# Reading the interface of a minibinder for phosphoserine aminotransferase

A lone tryptophan sits on a strand in the binding site of our target, phosphoserine aminotransferase from Cytophagales. The strands, helices and loops around it form the surface offered to a 65-residue minibinder.

Target sequence: MLNLFNRYPDPLIAVDATSSMAGITLKYIKADIWYASVQKCFGLPAGLAVMVCSPRTIFRAKQLNEKRHYNSLVPMYEKMLNYQTTHTPNVLNIYLLNKVLEQRPLIKVTDKELVQRAQQLYDFFHEQMAGSLSLLVENPEVRSHTVIAVKGPDKHLDDIKKNAARQGITLGNGYGTWAKNTFRVANFPAITDGEYDQLKEFFLKYYA

Starting binder: MKAKVIAYAGDDVDEENRHEFIFDVDKFIDGITPDDGIYIFLLSSSSSGVSVAVAVPASDDDDLN

In silico complex, binder last:
């Protein structure tokens, strides 16, 4: 019987899933380390991160720890973190995570609901706002279901985020070299359908 | 699958500061089985430093709450 970990010691695969964990179905077996800050699809204040490790990650960590008497998993993880960040108490953050998870359905249900709402948001910007806005990523096979990137009008882009904020709508910053021409709309489980109705009304009223 | 995490309120590791949380892992990631063993790490920063809580598979008795 083959032990693949012993015969094929592949590098560990780590994924930053901050924009997807608790929103889109992540298959545990497809990576060794899944990392997510909790302020997006978990819908919590920033200051907590979730890290999910594969069995072989844990096995390798134990092997390393056994060879070095003064090292342990806890101190090694603490050194990976920036001790200078602003904090809330550890217990409060874990309590809030527990309460959010109690209210959520299983991830496959959340995923299906988010995919449906993502399609509605993409259709809105592509079809109803075509006169002034366009999609940064049009290809359905590669575009995000949790972050909708939108390219704004040439002469109004700087004002869109300010005007949205005055109406109580928070838009994300643009990405990379497109930062001045784009904004992002979050599609996270904690955001309500009523909030998206307000967002659509804002764009139709002021930028249609 | 259910996981259990034990956390301490405040800087001291005391039974009176000890809190226990049970949550359903299938609400944020798919495909973990009880026989695999899991290590879920909850990482947070505080004014006294960085804290790590480790979530382990919950037993049947832990599920009663």
């Amino acid at each position: 019987m083959l032990n693949l970990f012993n015969r094929y010691p592949d590098p560990l695969i780590a994924v930053d899933a901050t924009s997807s964990m608790a929103g889109i179905t992540l298959k545990y077996i497809k990576a060794d380390i899944w990392y997510a800050s909790v302020q997006k699809c978990f819908g919590l204040p920033a200051g907590l991160a979730v890290m999910v490790c594969s069995p072989r990650t844990i096995f390798r960590a134990k092997q390393l720890n056994e060879k070095r008497h003064y090292n342990s998993l806890v101190p090694m993880y603490e050194k990976m973190l920036n001790y200078q960040t602003t904090h809330t108490p550890n217990v409060l953050n874990i309590y809030l995570l527990n309460k959010v998870l109690e209210q959520r359905p299983l991830i496959k249900v959340t995923d299906k609901e988010l995919v449906q709402r993502a399609q509605q948001l993409y259709d809105f910007f592509h079809e109803q706002m075509a006169g002034s806005l366009s999609l940064l990523v049009e290809n359905p096979e590669v575009r995000s279901h949790t972050v909708i990137a939108v390219k704004g009008p040439d002469k109004h882009l700087d004002d869109i985020k300010k005007n949205a904020a005055r109406q109580g709508i928070t838009l994300g910053n643009g990405y990379g070299t497109w930062a001045k021409n784009t904004f992002r709309v979050a599609n996270f489980p904690a955001i309500t359908d009523g909030e998206y109705d307000q967002l659509k009304e804002f764009f139709l009223k002021y930028y249609a | 699958m259910k996981a259990k995490v034990i956390a301490y309120a405040g800087d001291d590791v005391d039974e009176e500061n000890r809190h226990e949380f049970i949550f359903d892992v299938d609400k944020f990631i798919d495909g973990i089985t009880p026989d695999d063993g899991i290590y879920i790490f909850l990482l947070s920063s505080s004014s006294s430093g960085v804290s790590v809580a480790v979530a382990v598979p919950a037993s049947d008795d832990d599920d009663l709450n």

Nothing here is measured: every structure and outcome comes from a computational prediction.

In the starting model, the binder's third strand, Tyr39 to Leu43, forms backbone hydrogen bonds with target Ala49, Met51 and Cys53. Its second strand lies against the target helix spanning Val91 to Glu102. The binder loop between these strands places Phe28 among nonpolar side chains and Ile29 against the tryptophan, target Trp34.

Each variant is built from, and compared with, the working design, meaning the best so far.

## Asp36Asn + Phe41Leu

Problem: What happens when a binder loop loses a charge and the third strand loses a ring?

Solution: The predicted effect of Asp36Asn + Phe41Leu is neutral, so the working design stays. Binder Leu41 gives up the ring's contacts with target Cys53, Ile58 and Tyr77 but keeps its backbone bond and packing with Met51. Binder Asn36 settles against target Tyr28. The strand pairing may matter more than the ring.

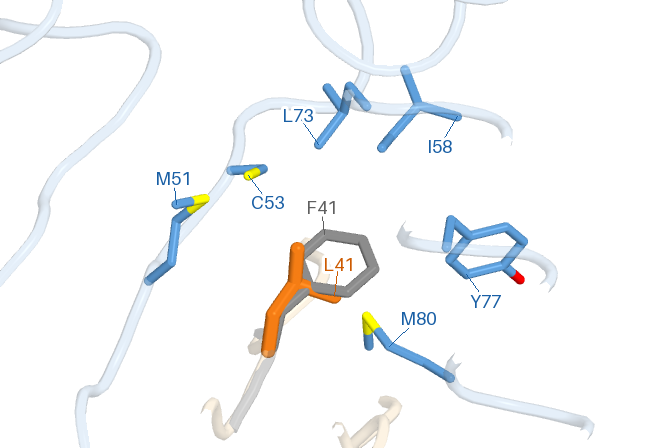
Phe41Leu, with the old side chain in gray, the new one in orange, and target residues including Met51, Cys53 and Ile58 in blue. In every panel, a dashed line is a polar contact in that particular model; the text counts only contacts that most of the models share.

## Gly37Asn + Leu42Phe

Problem: Does extra bulk in the loop and third strand change the fit?

Solution: Gly37Asn + Leu42Phe has essentially no predicted effect and is not kept. Binder Phe42 meets target Val50, Ile94 and Leu97, just as leucine does, so this nonpolar patch seems to accept a ring without rewarding it. Binder position 37 remains peripheral.

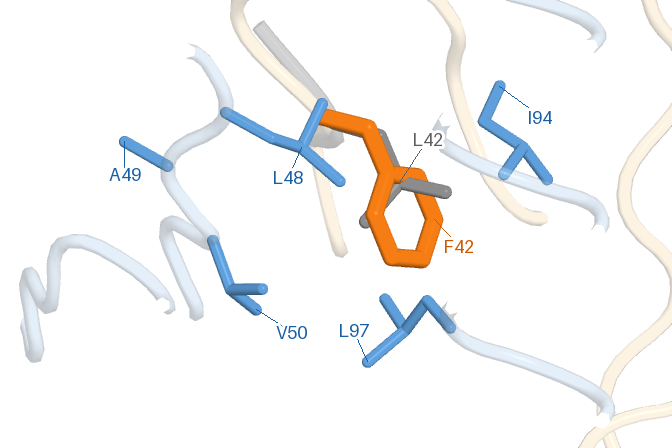
Leu42Phe beside target Val50, Ile94 and Leu97.

## Phe23Leu + Leu42Met

Problem: What comes of exchanging nonpolar side chains that face the target helix?

Solution: For Phe23Leu + Leu42Met the predicted effect is neutral, leaving the working design unchanged. Binder Leu23 keeps target Leu101 and adds Leu97 and Asn98, while binder Met42 loses target Val50. The gains and losses may offset each other.

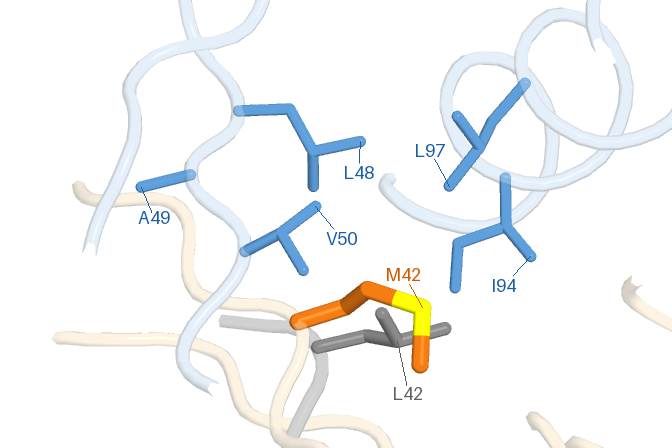
Leu42Met with target Val50, Ile94 and Leu97.

## Ile38Ala + Ser45Lys

Problem: How does the binder fare with a smaller loop residue and a new positive charge?

Solution: Ile38Ala + Ser45Lys has a positive predicted effect and becomes the working design. Binder Ala38 rests against target Tyr28, which isoleucine only grazes, while binder Lys45, like serine, hardly reaches target Gly47. Elsewhere, binder Val5 gains target Ile94 and binder Phe28 gains target Val50. Alanine may let the loop sit closer, but neither mutation is tested alone.

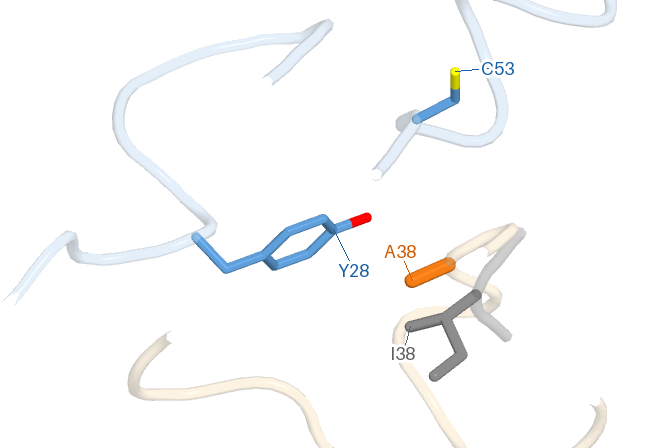
Ile38Ala near target Tyr28 and Cys53.

## Phe28Glu + Gly49Asn

Problem: What if an acid replaces the loop's aromatic ring while a glycine becomes asparagine?

Solution: The predicted effect of Phe28Glu + Gly49Asn is strongly negative, and the variant is dropped. Binder Phe28 nestles among target Met21, Ala22, Phe42, Val50 and Leu101. Glutamate retains only Leu101 of these, and its new salt bridge to target Arg104 probably cannot repay the lost nonpolar packing. Binder Asn49 makes no lasting contact.

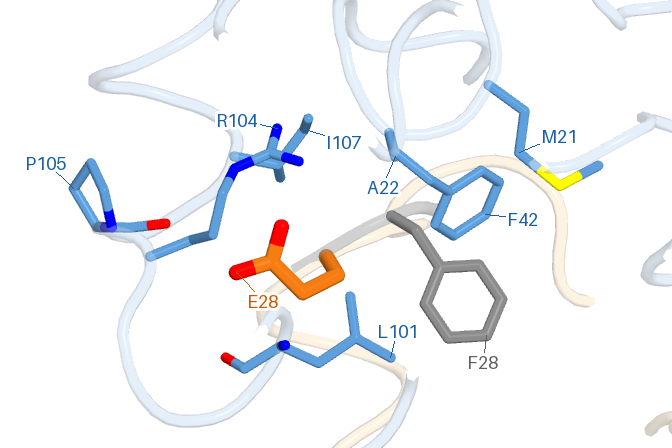
Phe28Glu among target Met21, Phe42, Leu101 and Arg104.

## Asp30Asn + Val54Ile

Problem: How much do two conservative substitutions matter?

Solution: Asp30Asn + Val54Ile gives a negative predicted effect and is set aside. Binder Asp30 forms a salt bridge with target Lys108 and backbone bonds with Leu26 and Tyr28. Asparagine still bonds to target Leu26 but loses the bridge and the Tyr28 bond, suggesting that the charge helps position the loop. Binder Ile54 also loosens against target Met80.

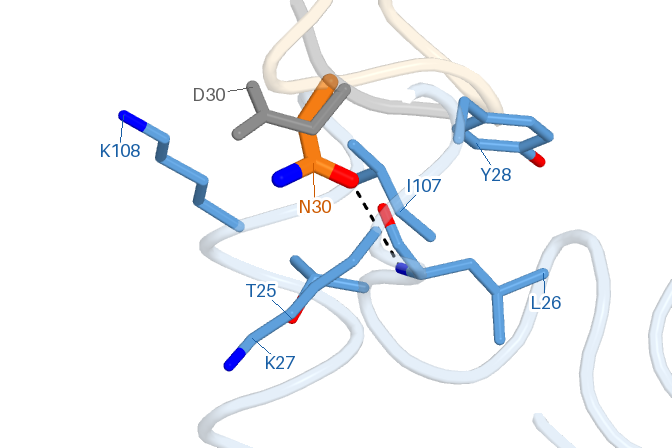
Asp30Asn beside target Leu26, Tyr28 and Lys108.

## Phe28Leu + Val54Ile

Problem: What follows if binder positions 28 and 54 change shape but stay nonpolar?

Solution: With Phe28Leu + Val54Ile the predicted effect is negative, so neither is kept. Binder Leu28 reaches target Phe42 and Leu101 but no longer Met21, Ala22 or Val50, and probably underfills the pocket. The loss comes even though binder Ile54 adds target Met76 and Lys79.

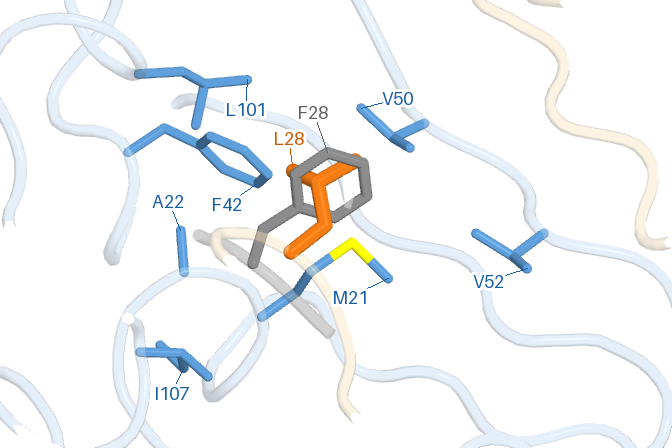
Phe28Leu among target Met21, Ala22, Phe42 and Leu101.

## Phe28Tyr + Val50Ala

Problem: What does a hydroxyl on the ring do, alongside a trimmed fourth-strand residue?

Solution: Phe28Tyr + Val50Ala has a strongly negative predicted effect and is discarded. The new tyrosine keeps most of phenylalanine's contacts but loses target Val50, and neighboring binder Ile29 loses target Leu26 and Tyr28. Binder Ala50 stays marginal. A hydroxyl in nonpolar surroundings may displace the loop, though the contacts do not fully explain so large a drop.

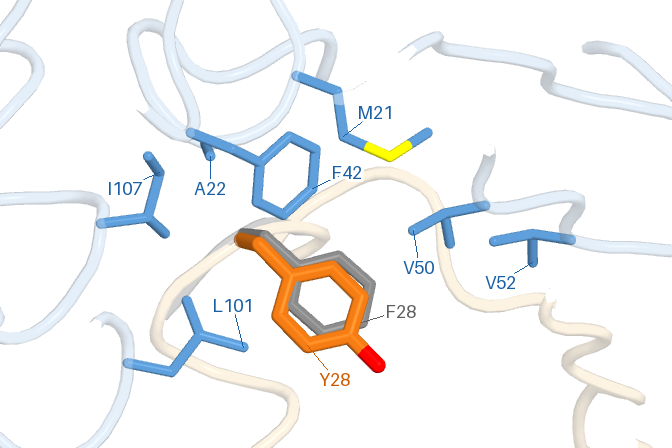
Phe28Tyr with target Met21, Phe42, Val50 and Leu101.

## Lys27Leu + Asp30Gly

Problem: How does the binder loop respond to losing two opposite charges?

Solution: A strongly negative predicted effect rules out Lys27Leu + Asp30Gly. Binder Lys27 donates hydrogen bonds to the backbone of target Leu101, Glu102 and Arg104, at a helix end where a positive charge is generally welcome. Leucine keeps some packing but cannot make those bonds. Binder Gly30 loses aspartate's salt bridge and backbone bonds. Either loss could contribute.

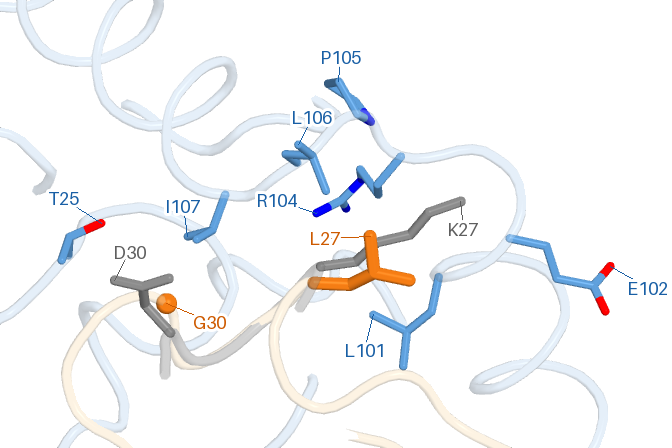
Lys27Leu + Asp30Gly near target Thr25, Leu101, Glu102 and Arg104.

## Asp11Glu + Phe41Val

Problem: What results from lengthening a loop acid and putting valine in the paired strand?

Solution: The predicted effect of Asp11Glu + Phe41Val is neutral, and the working design stands. Binder Glu11 loses a hydrogen bond to target Thr88. Binder Val41 loses target Cys53, Ile58 and Leu73 yet stays paired with Met51, again suggesting that a smaller nonpolar residue suffices.

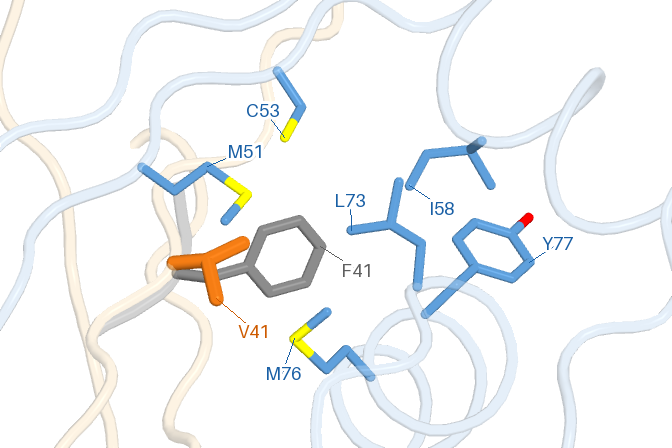
Phe41Val beside target Met51, Cys53 and Ile58.

## Tyr8His + Asp26Ile

Problem: What if the first strand gains a histidine and a loop acid turns nonpolar?

Solution: Tyr8His + Asp26Ile is negative in predicted effect and is not kept. Binder position 8 only skims the target either way. Binder Ile26 keeps the backbone bond to target Ile107 and adds Leu106, but binder Phe28 loses its bond to target Ala22. The mutated residues' own contacts do not explain the result.

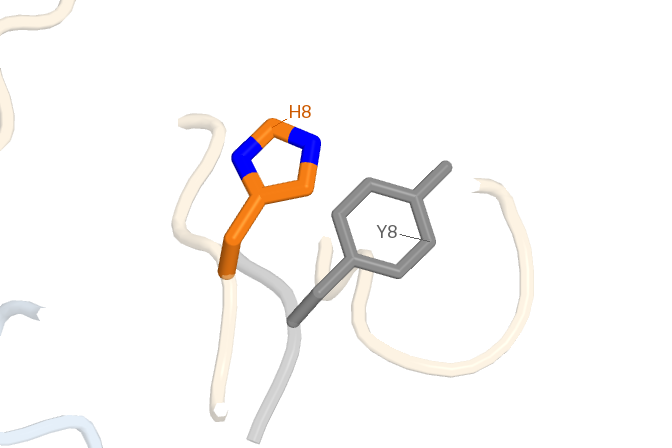
Tyr8His, with no target residue near enough to draw.

## Asp24Asn + Asp36Asn

Problem: Does turning two binder acids into amides make a difference?

Solution: Asp24Asn + Asp36Asn has no appreciable predicted effect and is not carried forward. Binder position 24 still just brushes target Leu106, while binder Asn36 adds a hydrogen bond to target Tyr28. Neither charge appears essential.

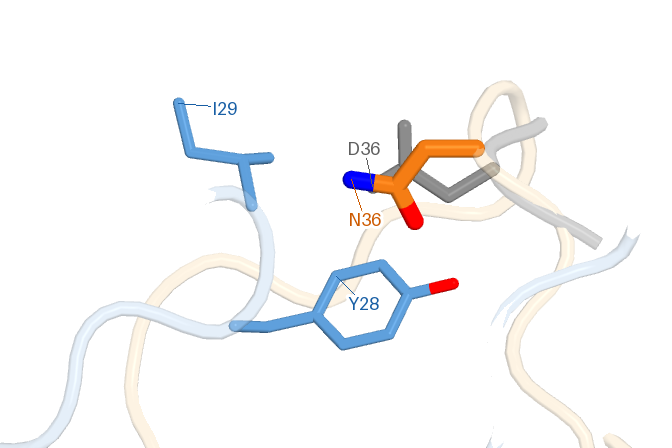
Asp36Asn next to target Tyr28 and Ile29.

## Ile32Arg + Val56Ala

Problem: How do a loop arginine and a smaller fourth-strand residue affect the design?

Solution: The predicted effect of Ile32Arg + Val56Ala is negative, so the working design remains. Binder Ile32 leans on target Tyr28, which arginine scarcely reaches, and binder Phe28 and Ile29 lose contacts too. Loosening this loop may outweigh the new packing of binder Ala56 against target Met80 and Tyr83.

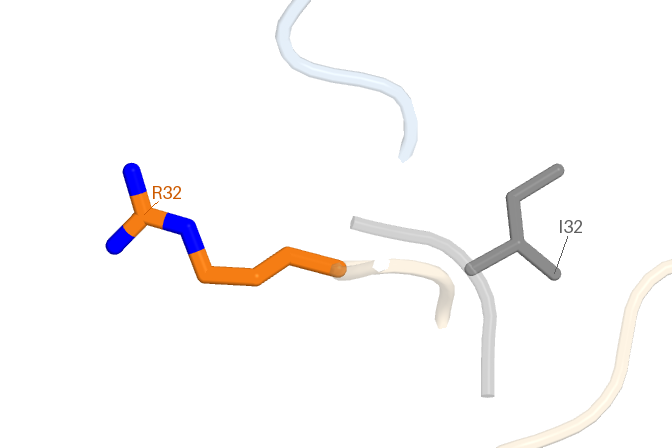
Ile32Arg, with the old binder overlaid on the new pose and no target residue near enough to draw.

## Ile29Tyr + Asp30Val

Problem: What happens when adjacent loop residues become tyrosine and valine?

Solution: Ile29Tyr + Asp30Val produces a negative predicted effect and is dropped. Binder Tyr29 gains target Val52 but leaves Leu26 and Trp34. Binder Val30 touches target Ile107 and Lys108 without aspartate's salt bridge or backbone bonds. The new packing seems a poor substitute for the original fit.

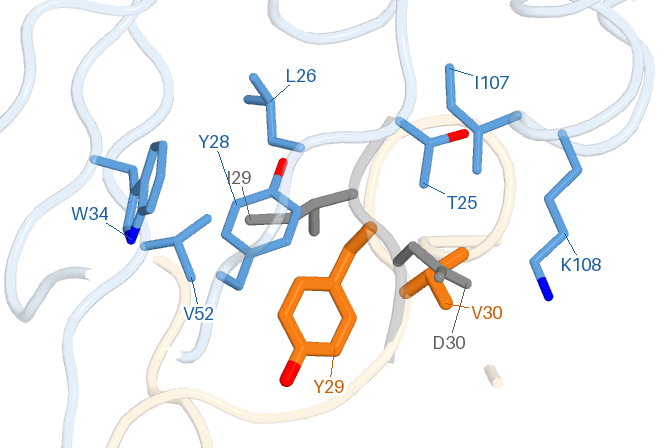
Ile29Tyr + Asp30Val among target Leu26, Tyr28, Trp34 and Lys108.

## Gly31Val + Val50Glu

Problem: What do added bulk and charge do at the edges of the interface?

Solution: For Gly31Val + Val50Glu the predicted effect is negative, and neither is retained. Both positions contact the target only faintly, before and after. However, binder Phe28 loses its bond to target Ala22, and binder Ile29 loses target Leu26. Glycine may allow a loop shape that valine resists, although the glutamate could also contribute.

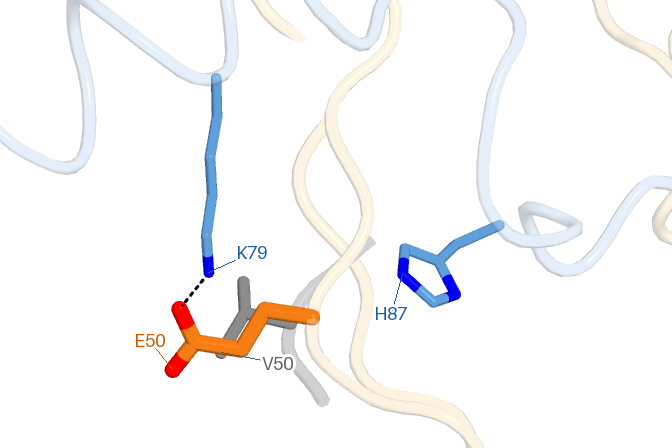
Val50Glu near target Lys79 and His87.

## Phe41Asp + Leu42Phe

Problem: How does the paired strand respond to an acid followed by a ring?

Solution: Phe41Asp + Leu42Phe has a negative predicted effect and is set aside. The binder shifts on the target. Its Asp41 stays paired with target Met51 and meets Met76, but loses Cys53, Ile58 and Leu73, while its Phe42 adds target Leu48. Leu42Phe and smaller nonpolar residues at 41 appear in neutral variants, so a charge on this nonpolar surface is the likelier cause.

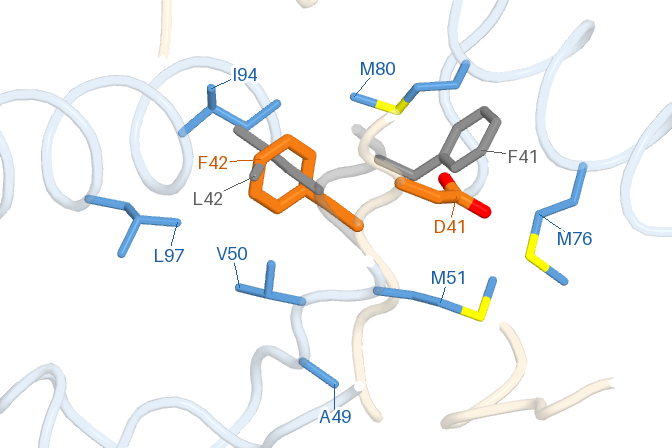
Phe41Asp + Leu42Phe with target Val50, Met51, Met76 and Ile94.

## Asp36Ser + Ser48Asp

Problem: What if an aspartate and a serine trade places between binder loops?

Solution: The predicted effect of Asp36Ser + Ser48Asp is positive, making this the working design. Binder Ser36 lies against target Tyr28 as aspartate does, and position 48 still only grazes target His87. Binder Ile6 gains target Tyr83, but that contact also appears in negative variants, so the contacts leave the gain unexplained.

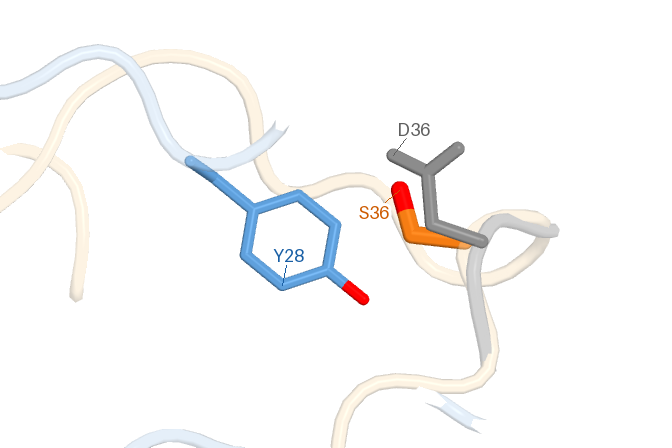
Asp36Ser beside target Tyr28.

## Asp36Ser + Ile38Ala + Ser45Lys + Ser48Asp

The best design overall carries these four mutations, whose combined predicted effect relative to the start is strongly positive. Its interface is modelled with confidence.

Final binder: MKAKVIAYAGDDVDEENRHEFIFDVDKFIDGITPDSGAYIFLLSKSSDGVSVAVAVPASDDDDLN

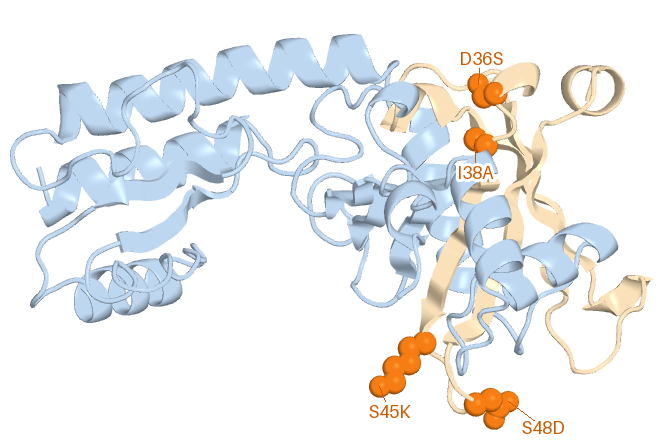
The final complex, with the target in pale blue, the binder in pale orange, and side chains that differ from the start as orange spheres.

## What this target wants from a binder

The predictions favor preserving the binder loop from Asp26 to Ile32, though paired mutations make each position's role an inference. Binder Phe28 fills a nonpolar pocket, Lys27 bonds to a helix end, Ile29 meets target Trp34, and Asp30 pairs with target Lys108. Variants with glutamate, leucine or tyrosine at binder position 28 all fare worse, as do those replacing any other residue in this stretch.

They also favor a third strand paired with target Ala49 to Cys53, with nonpolar side chains at binder positions 41 and 42. Phenylalanine, leucine or valine appears to serve at 41, where aspartate is best avoided, and leucine, phenylalanine or methionine at 42. Against the target helix, binder position 23 accepts phenylalanine or leucine.

The predicted gains come from the margins, with small residues at binder positions 36 and 38 beside target Tyr28, accompanied by lysine at 45 and aspartate at 48.